# A nanobody against a putative modification methylase

The surface this nanobody covers is a helix, the loop after it and the end of the chain in a putative modification methylase from Aurantimonas sp. 22II-16-19i, possibly one domain of that protein.

Target sequence: MRELNPVGIRIVFSLFNRDRALAEAVAAYLLDMQRVAARCRQLLRPGGIAVFVIGNAQLRGMQVDNAGHLARSLLETGFDGLKIVRRNLANKSNTPYRTPTGRLSALPTPTTVYGEEHIIMAQLS

Starting nanobody: EVQLVESGGGLVQAGESLRLSCAASGSGLEYIRMGWYRQPPGKQREGVAAIGSAGGINYAESVKGRFAISKANAKNTVYLQMNSLRPEDTAVYYCKVSGINASYWGQGTQVTVSS

Predicted complex (target, then binder):
Amino acid sequence: MRELNPVGIRIVFSLFNRDRALAEAVAAYLLDMQRVAARCRQLLRPGGIAVFVIGNAQLRGMQVDNAGHLARSLLETGFDGLKIVRRNLANKSNTPYRTPTGRLSALPTPTTVYGEEHIIMAQLS
Amino acid sequence: EVQLVESGGGLVQAGESLRLSCAASGSGLEYIRMGWYRQPPGKQREGVAAIGSAGGINYAESVKGRFAISKANAKNTVYLQMNSLRPEDTAVYYCKVSGINASYWGQGTQVTVSS
Repeated sequence: MRELNPVGIRIVFSLFNRDRALAEAVAAYLLDMQRVAARCRQLLRPGGIAVFVIGNAQLRGMQVDNAGHLARSLLETGFDGLKIVRRNLANKSNTPYRTPTGRLSALPTPTTVYGEEHIIMAQLS
Repeated sequence: EVQLVESGGGLVQAGESLRLSCAASGSGLEYIRMGWYRQPPGKQREGVAAIGSAGGINYAESVKGRFAISKANAKNTVYLQMNSLRPEDTAVYYCKVSGINASYWGQGTQVTVSS
């Protein structure tokens, strides 16, 4: 699993136009996540279930679809039966906020750093 | 909505071959994985063979070397060549197509292998 899947290619290509060093770091992260999917396949028996909790990110004004990338990686690796459940993290007392300039704040602001996470469940077929 | 048209099932004698096909049609879905499951009499449905959009192929251990999966990309069609059939291959075979947000099952086709 040395090459990014098509979701990963789209993410990295879009970031490359804005911040080349960041795009390279994200490519490495996405390749590692493809390796994680492949390793999970190796560790599970047929019918085994893998569960991931993963959050999408916003980088340089772009939505980075980590959940979609991992979901595709799992299907390409041999998992099936994907179920993706969103969990809303807004209004938790320890959820960080952003100021109007995008800096992190412990005080409530109109912008939150993380709004939701995705729970991805897949069964090895 | 996606529609699946399956064909190729039937009754054969042990050692013979069958070829299943499944054509997917309809609006809107990128297919990442296409393949076959089967449900033997009195047992749970189990995976048989699948092929990913990038060409990666997976087989159940019990069918490796006897079954071959392939696809015709231009038609969203998947085939299962089943050689050297055994009575234990008797099952209803289901086509499945899977994307990130949805998956679809065929209606199933009976394969019966007599000794």

Nothing here is measured: structures are modelled, and every binding effect is a computer's judgement of the modelled interface. Numbering is sequential along each chain. Each round mutates the nanobody and compares it with the reference, the best design so far, initially the starting one.

## Round 1: I32Y/A54N

Tighter or looser binding after I32Y/A54N?

Looser, by prediction. In the reference, CDR1's Ile32 rests against the target's Arg72 and Leu75, while CDR2's Ala54 grazes its Glu76. Larger replacements may crowd this helix, though the variant has no reliable pose to check.

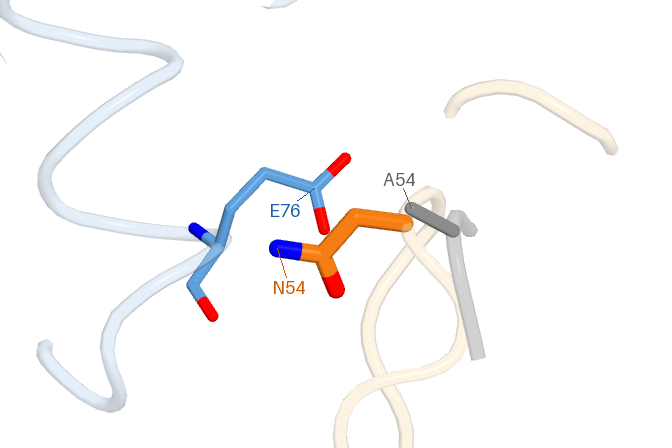
A54N near target Glu76, overlaid on the reference pose, with the old side chain gray, the new orange and the target blue. The close-ups each come from a single predicted structure, whose polar contacts are dashed; the text counts only contacts that most of the models share.

## Round 2: R33K/A54T/S98G

R33K/A54T/S98G: keep or toss?

Toss; predicted binding worsens, and the pose is uncertain. CDR1's Arg33 hydrogen-bonds to the target's Leu75 backbone and Ser125, and CDR3's Ser98 to its Asp80. Lysine keeps the charge without arginine's forked tip, glycine lacks a hydroxyl, and threonine adds a branch near the target's Glu76.

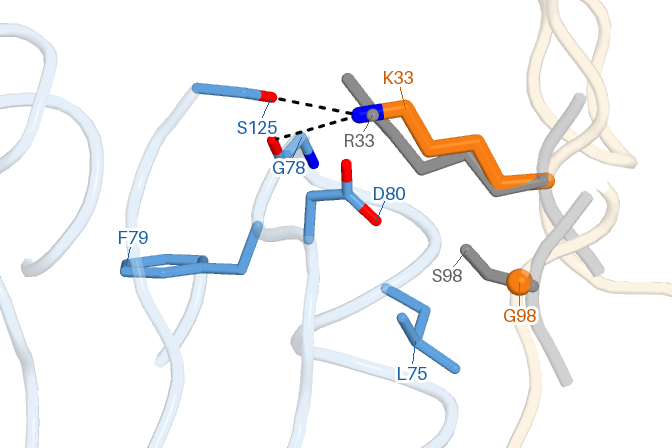
R33K/S98G with target Leu75, Asp80 and Ser125.

## Round 3: G52N/K96G/S98G

Does G52N/K96G/S98G make a weaker binder?

Yes, weaker in the model, with no dependable placement. CDR2's Gly52 has no steady contact to lose, but the new glycines remove both Lys96's salt bridge and Ser98's hydrogen bond to the target's Asp80, a plausible cost.

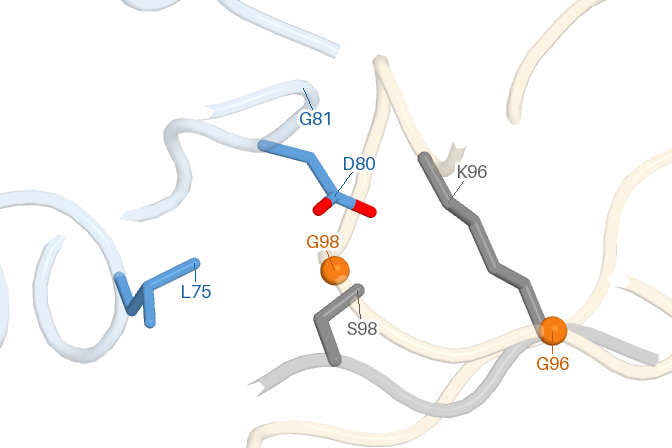
K96G/S98G near target Asp80, overlaid on the reference pose.

## Round 4: G99A/I100L

Is binding tighter or looser after G99A/I100L?

Looser, as computed. In CDR3, Gly99 brushes the target's Leu75 and Ile100 leans on its Ala71 and Arg72. Both mutations are mild, and the variant's uncertain pose leaves the decline unexplained.

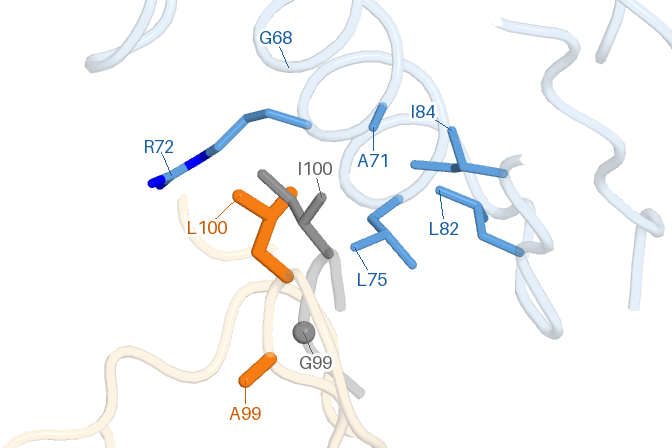
G99A/I100L with target Ala71, Arg72 and Leu75.

## Round 5: E30Y/R33G/S53R

Should E30Y/R33G/S53R stay or go?

Go; expected binding drops, with no settled pose. CDR1's Glu30 forms a salt bridge with the target's Arg72, and CDR2's Ser53 hydrogen-bonds to its Arg72 and Glu76. The variant removes that acid, puts a positive charge nearby and loses Arg33's side chain; any of these could hurt.

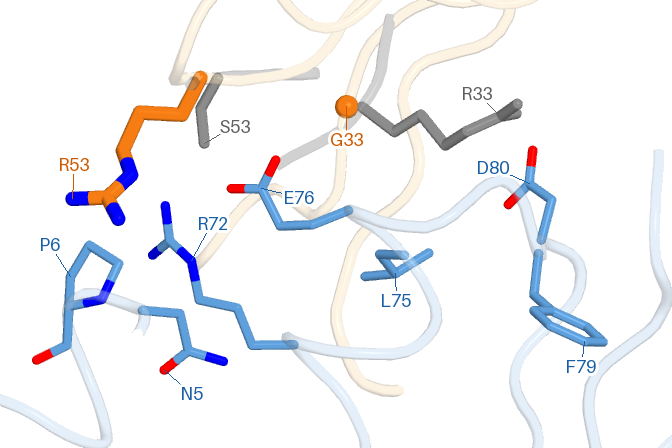
R33G/S53R near target Arg72, Glu76 and Asp80, overlaid on the reference pose.

## Round 6: R33Y/S53K

Might R33Y/S53K weaken binding?

Yes, the model says, and it cannot place the variant firmly. Tyrosine may not reproduce Arg33's hydrogen bonds, and lysine may be too long for Ser53's place beside the target's Glu76, despite the attractive charge.

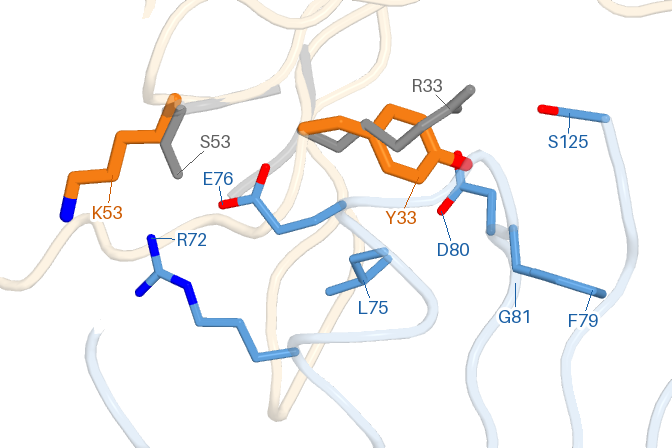
R33Y/S53K near target Glu76 and Ser125, overlaid on the reference pose.

## Round 7: I32L/N58R

Tighter or looser with I32L/N58R?

Predicted looser, with doubtful docking. Leucine reshapes Ile32's hydrophobic contact with the helix. CDR2's Asn58 skims the target's Arg41, Thr77 and Gly78, so arginine there might meet charge repulsion.

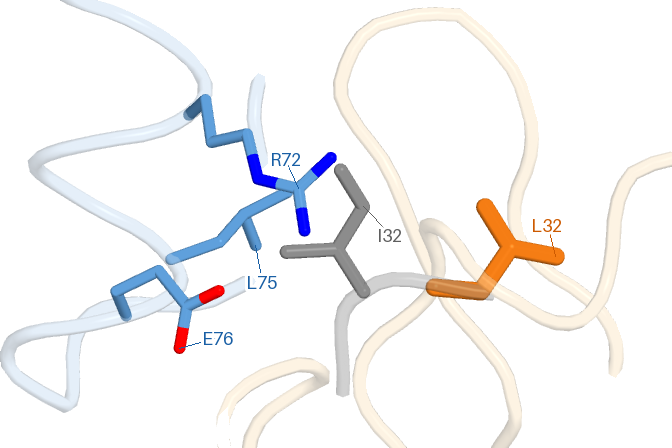
I32L near target Arg72 and Leu75, overlaid on the reference pose.

## Round 8: I32Y/A54Y/S98H

Keep or toss I32Y/A54Y/S98H?

Toss; modelled binding declines. Rings replace smaller side chains facing the target's Leu75, Glu76 and Asp80. Crowding is possible, but no trustworthy pose confirms it.

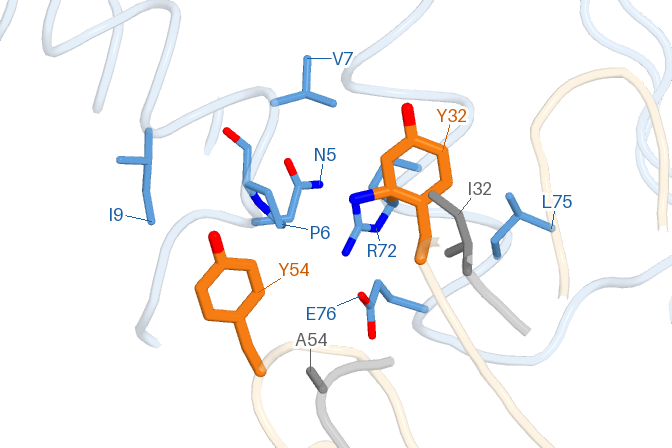
I32Y/A54Y with target Arg72, Leu75 and Glu76.

## Round 9: S98A/I100V

Is the S98A/I100V variant a weaker binder?

Yes, by prediction, and its position is unclear. Alanine cannot make Ser98's hydrogen bond to the target's Asp80, while valine shortens the side chain against its Ala71 and Arg72. The two effects cannot be separated.

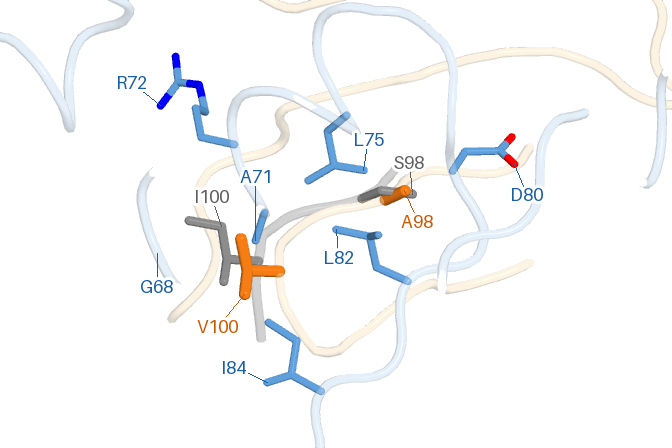
S98A/I100V with target Ala71, Arg72 and Asp80.

## Round 10: R33N/N58D

Does R33N/N58D tighten or loosen binding?

It is expected to loosen it, and no convincing pose emerges. Asparagine probably cannot span Arg33's reach from the target's Leu75 to Ser125. Aspartate adds negative charge where Asn58 makes only light contact.

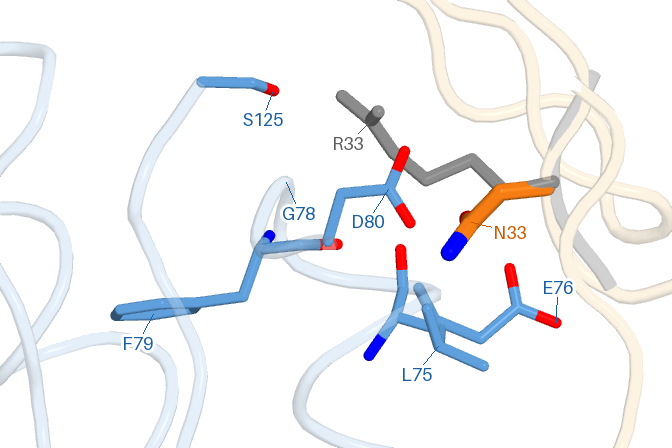
R33N near target Leu75 and Ser125, overlaid on the reference pose.

## Round 11: I32T/S53L/G99N

I32T/S53L/G99N: worth keeping?

No; computed binding worsens, with the pose unresolved. Polar side chains arrive at positions 32 and 99, beside the target's hydrophobic Leu75, while leucine removes Ser53's hydroxyl beside its Arg72 and Glu76. Both exchanges look mismatched.

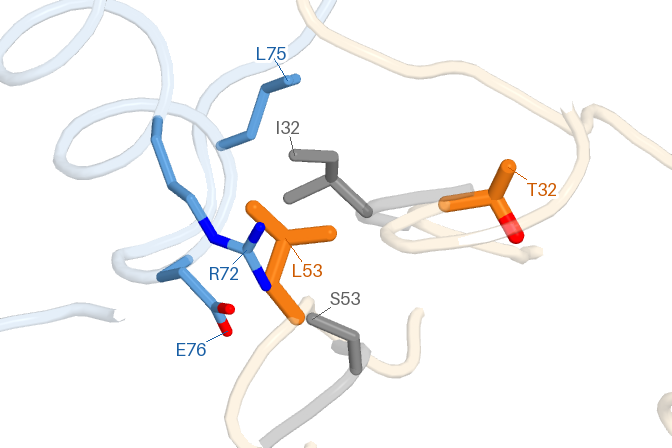
I32T/S53L near target Arg72, Leu75 and Glu76, overlaid on the reference pose.

## Round 12: S53G/A54S/I100L

Would S53G/A54S/I100L bind more weakly?

Yes, as modelled, with no firm placement. The CDR2 hydroxyl moves from position 53 to 54, perhaps out of reach of its partners, the target's Arg72 and Glu76. Leucine's role at position 100 cannot be isolated.

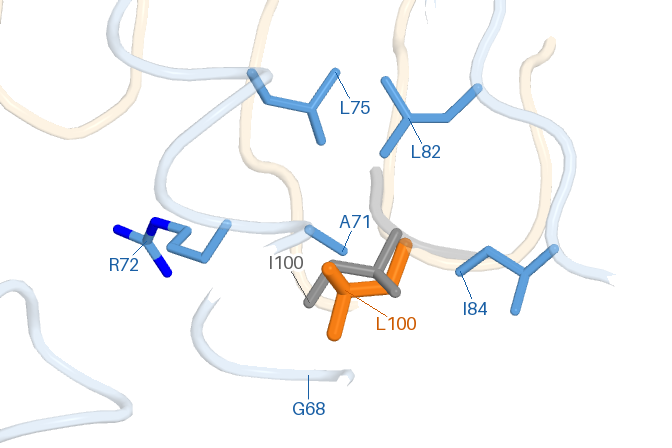
I100L with target Ala71 and Arg72.

## Round 13: I32P/I100L

Tighter or looser binding after I32P/I100L?

Tighter, by prediction, and this becomes the reference. Pro32 keeps contact with the target's Arg72 and Leu75 and adds Glu76, while Leu100 rests on Ala71 but not Arg72. The nanobody's Ser53 and Ala54 gain backbone-to-backbone hydrogen bonds with Glu76, and its Arg33 now lies against the target's Asp80. Hydrogen bonds from Arg33 to Leu75 and from Ser53 to Arg72 disappear.

Proline may stiffen CDR1 in a useful shape. Since I100L also appears in losing rounds, proline is the likelier contributor, though it is never tested alone.

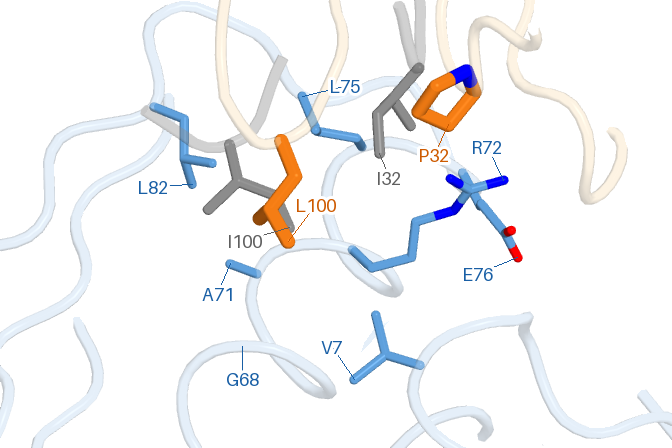
I32P/I100L with target Ala71, Arg72, Leu75 and Glu76.

## Round 14: G52L/S53W

G52L/S53W: keep or toss?

Toss; predicted binding is far worse, without a credible pose. Gly52 now skirts the target's Leu75, Glu76 and Gly78, and Ser53's backbone bonds to Glu76. Such a close approach probably leaves little room for bulky side chains.

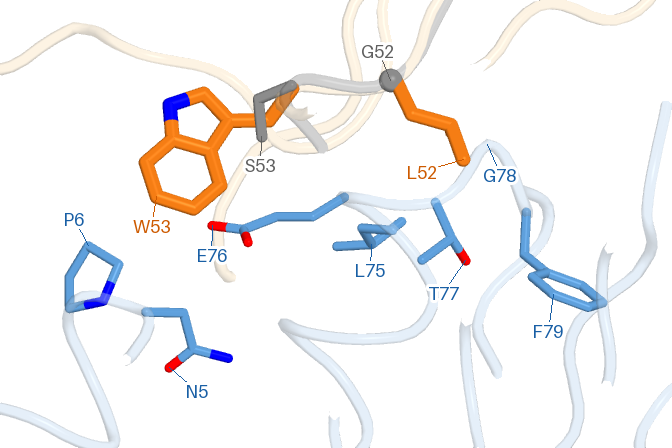
G52L/S53W near target Leu75, Glu76 and Gly78, overlaid on the reference pose.

## Round 15: G99A/A102G/S103E

Does G99A/A102G/S103E make a weaker binder?

Not weaker; stronger in the model, so it becomes the reference. In CDR3, Ala99 still only brushes the target's Leu75, position 102 stays clear, and Glu103 brings a like charge near the target's Asp80. That residue loses its salt bridge with Arg33 and its hydrogen bond with framework Tyr37, and Pro32 loses contact with Glu76.

The nanobody's Asn58, however, gains hydrogen bonds to the target's Gly78 backbone and Ser125. The benefit may be indirect; the mutated residues' own contacts do not explain it.

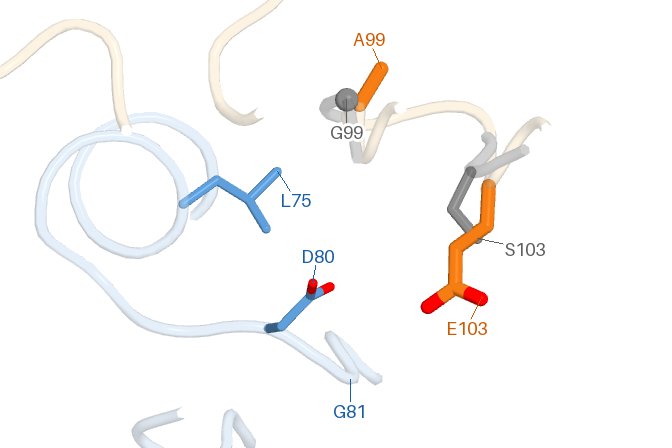
G99A/S103E with target Leu75 and Asp80.

## Round 16: L100V/N101D

Tighter or looser with L100V/N101D?

Tighter, as computed, and both mutations carry forward. In the reference, Leu100 touches the target's Gly68, Ala71 and Arg72; valine keeps the latter two. Position 101 has no steady contact before or after, so the contacts offer no clear reason for the gain.

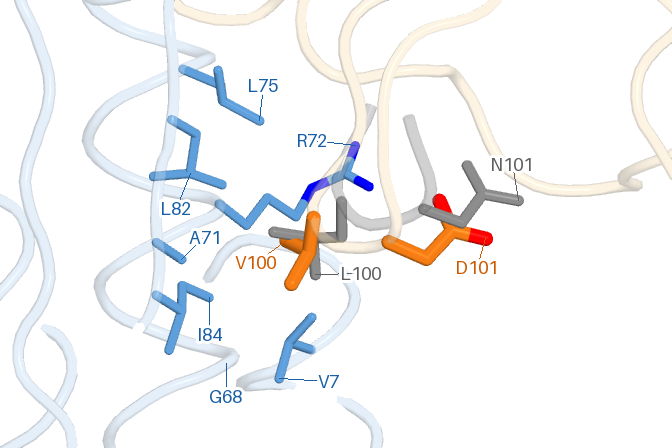
L100V/N101D with target Gly68, Ala71 and Arg72.

## Round 17: P32I/G56R

Should P32I/G56R stay or go?

Go; expected binding falls sharply, and the pose becomes unreliable. Isoleucine gives up proline's rigidity against the helix. CDR2's Gly56 lies lightly along the target's Arg41 and Glu76 to Gly78, where arginine may not fit.

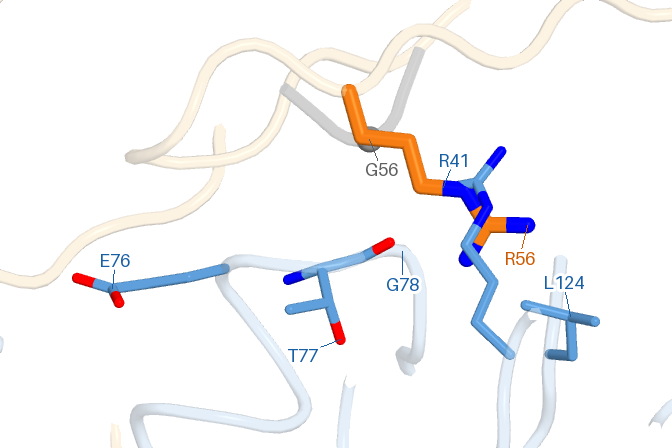
G56R near target Arg41, Glu76 and Thr77, overlaid on the reference pose.

## Round 18: P32I/A54L/G56Y

Might P32I/A54L/G56Y weaken binding?

Yes, greatly, by prediction. Ile32 adds the target's Glu76 to proline's contacts, Leu54 reaches beyond Glu76 to Glu3 and Asn5, and Tyr56 presses on Ala38, Glu76 and Thr77. But the pose shifts: the nanobody's Glu30 trades its backbone hydrogen bond to Arg72 for a salt bridge, and its Arg33 and Ser53 stop nestling against Asp80 and Glu76, respectively. The added bulk may displace the nanobody, though losing proline could also matter.

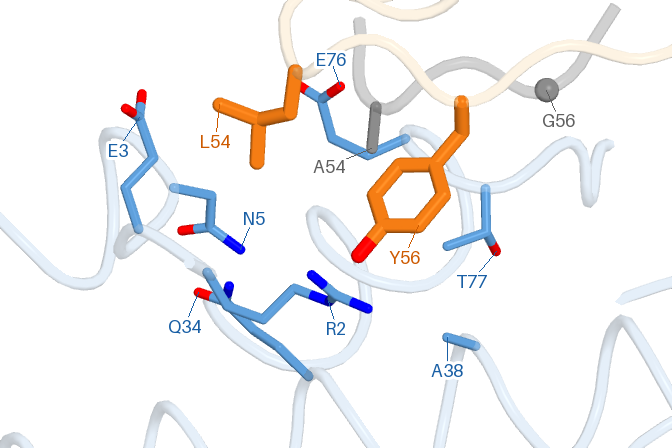
A54L/G56Y with target Glu3, Asn5, Ala38, Glu76 and Thr77.

## Round 19: E30W/I57A

Tighter or looser binding after E30W/I57A?

Much looser in the model, with no secure pose. Glu30 has a backbone hydrogen bond to the target's Arg72, and tryptophan may disturb it while removing a complementary charge. Alanine trims CDR2's Ile57, which only grazes the target's Arg41.

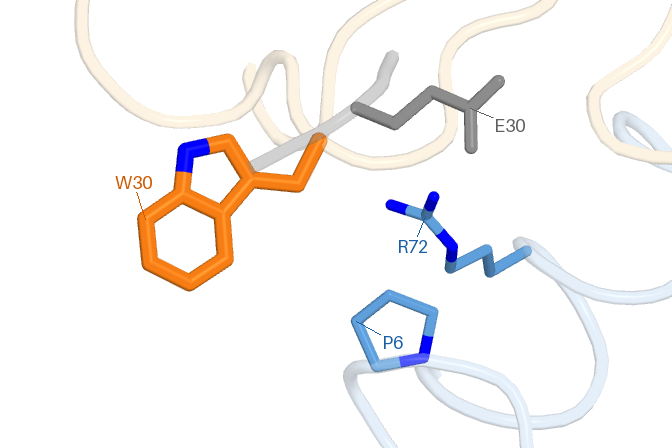
E30W near target Pro6 and Arg72, overlaid on the reference pose.

## What does this target want?

The best design comes from round 16 and carries I32P/G99A/I100V/N101D/A102G/S103E. Its predicted binding is far better than the start's, with moderate confidence in the interface.

Final nanobody: EVQLVESGGGLVQAGESLRLSCAASGSGLEYPRMGWYRQPPGKQREGVAAIGSAGGINYAESVKGRFAISKANAKNTVYLQMNSLRPEDTAVYYCKVSAVDGEYWGQGTQVTVSS

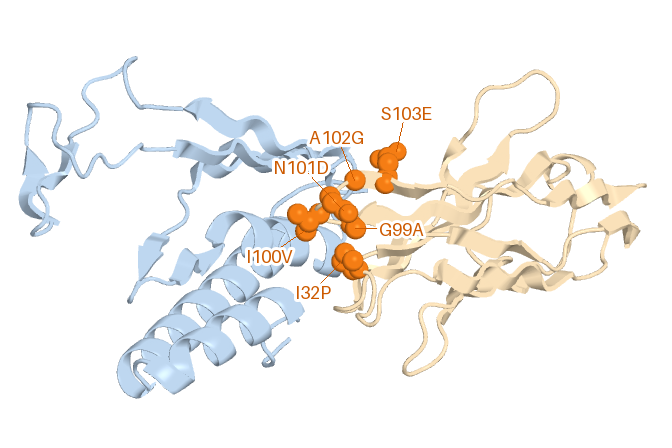
The final complex, target pale blue and nanobody pale orange, with side chains that differ from the start as orange spheres.

Against the target's Ala71, Arg72 and Leu75, the predictions favor compact hydrophobic side chains, the nanobody's Pro32 and Val100, with Glu30 kept beside Arg72. Around the target's Asp80 they favor positive charges and a hydroxyl: Arg33 and Lys96 form salt bridges in the final model, and Ser98 a hydrogen bond. Arg33 and Asn58 also hydrogen-bond to the target's Ser125, while small Ser53 and Ala54 let CDR2 lie against its Glu76.

Because mutations always come in groups, these preferences are inferences. The predictions argue against enlarging positions 52 to 54 or 56, reverting Pro32, placing aromatics at position 30, or replacing the side chains that hold the target's Asp80.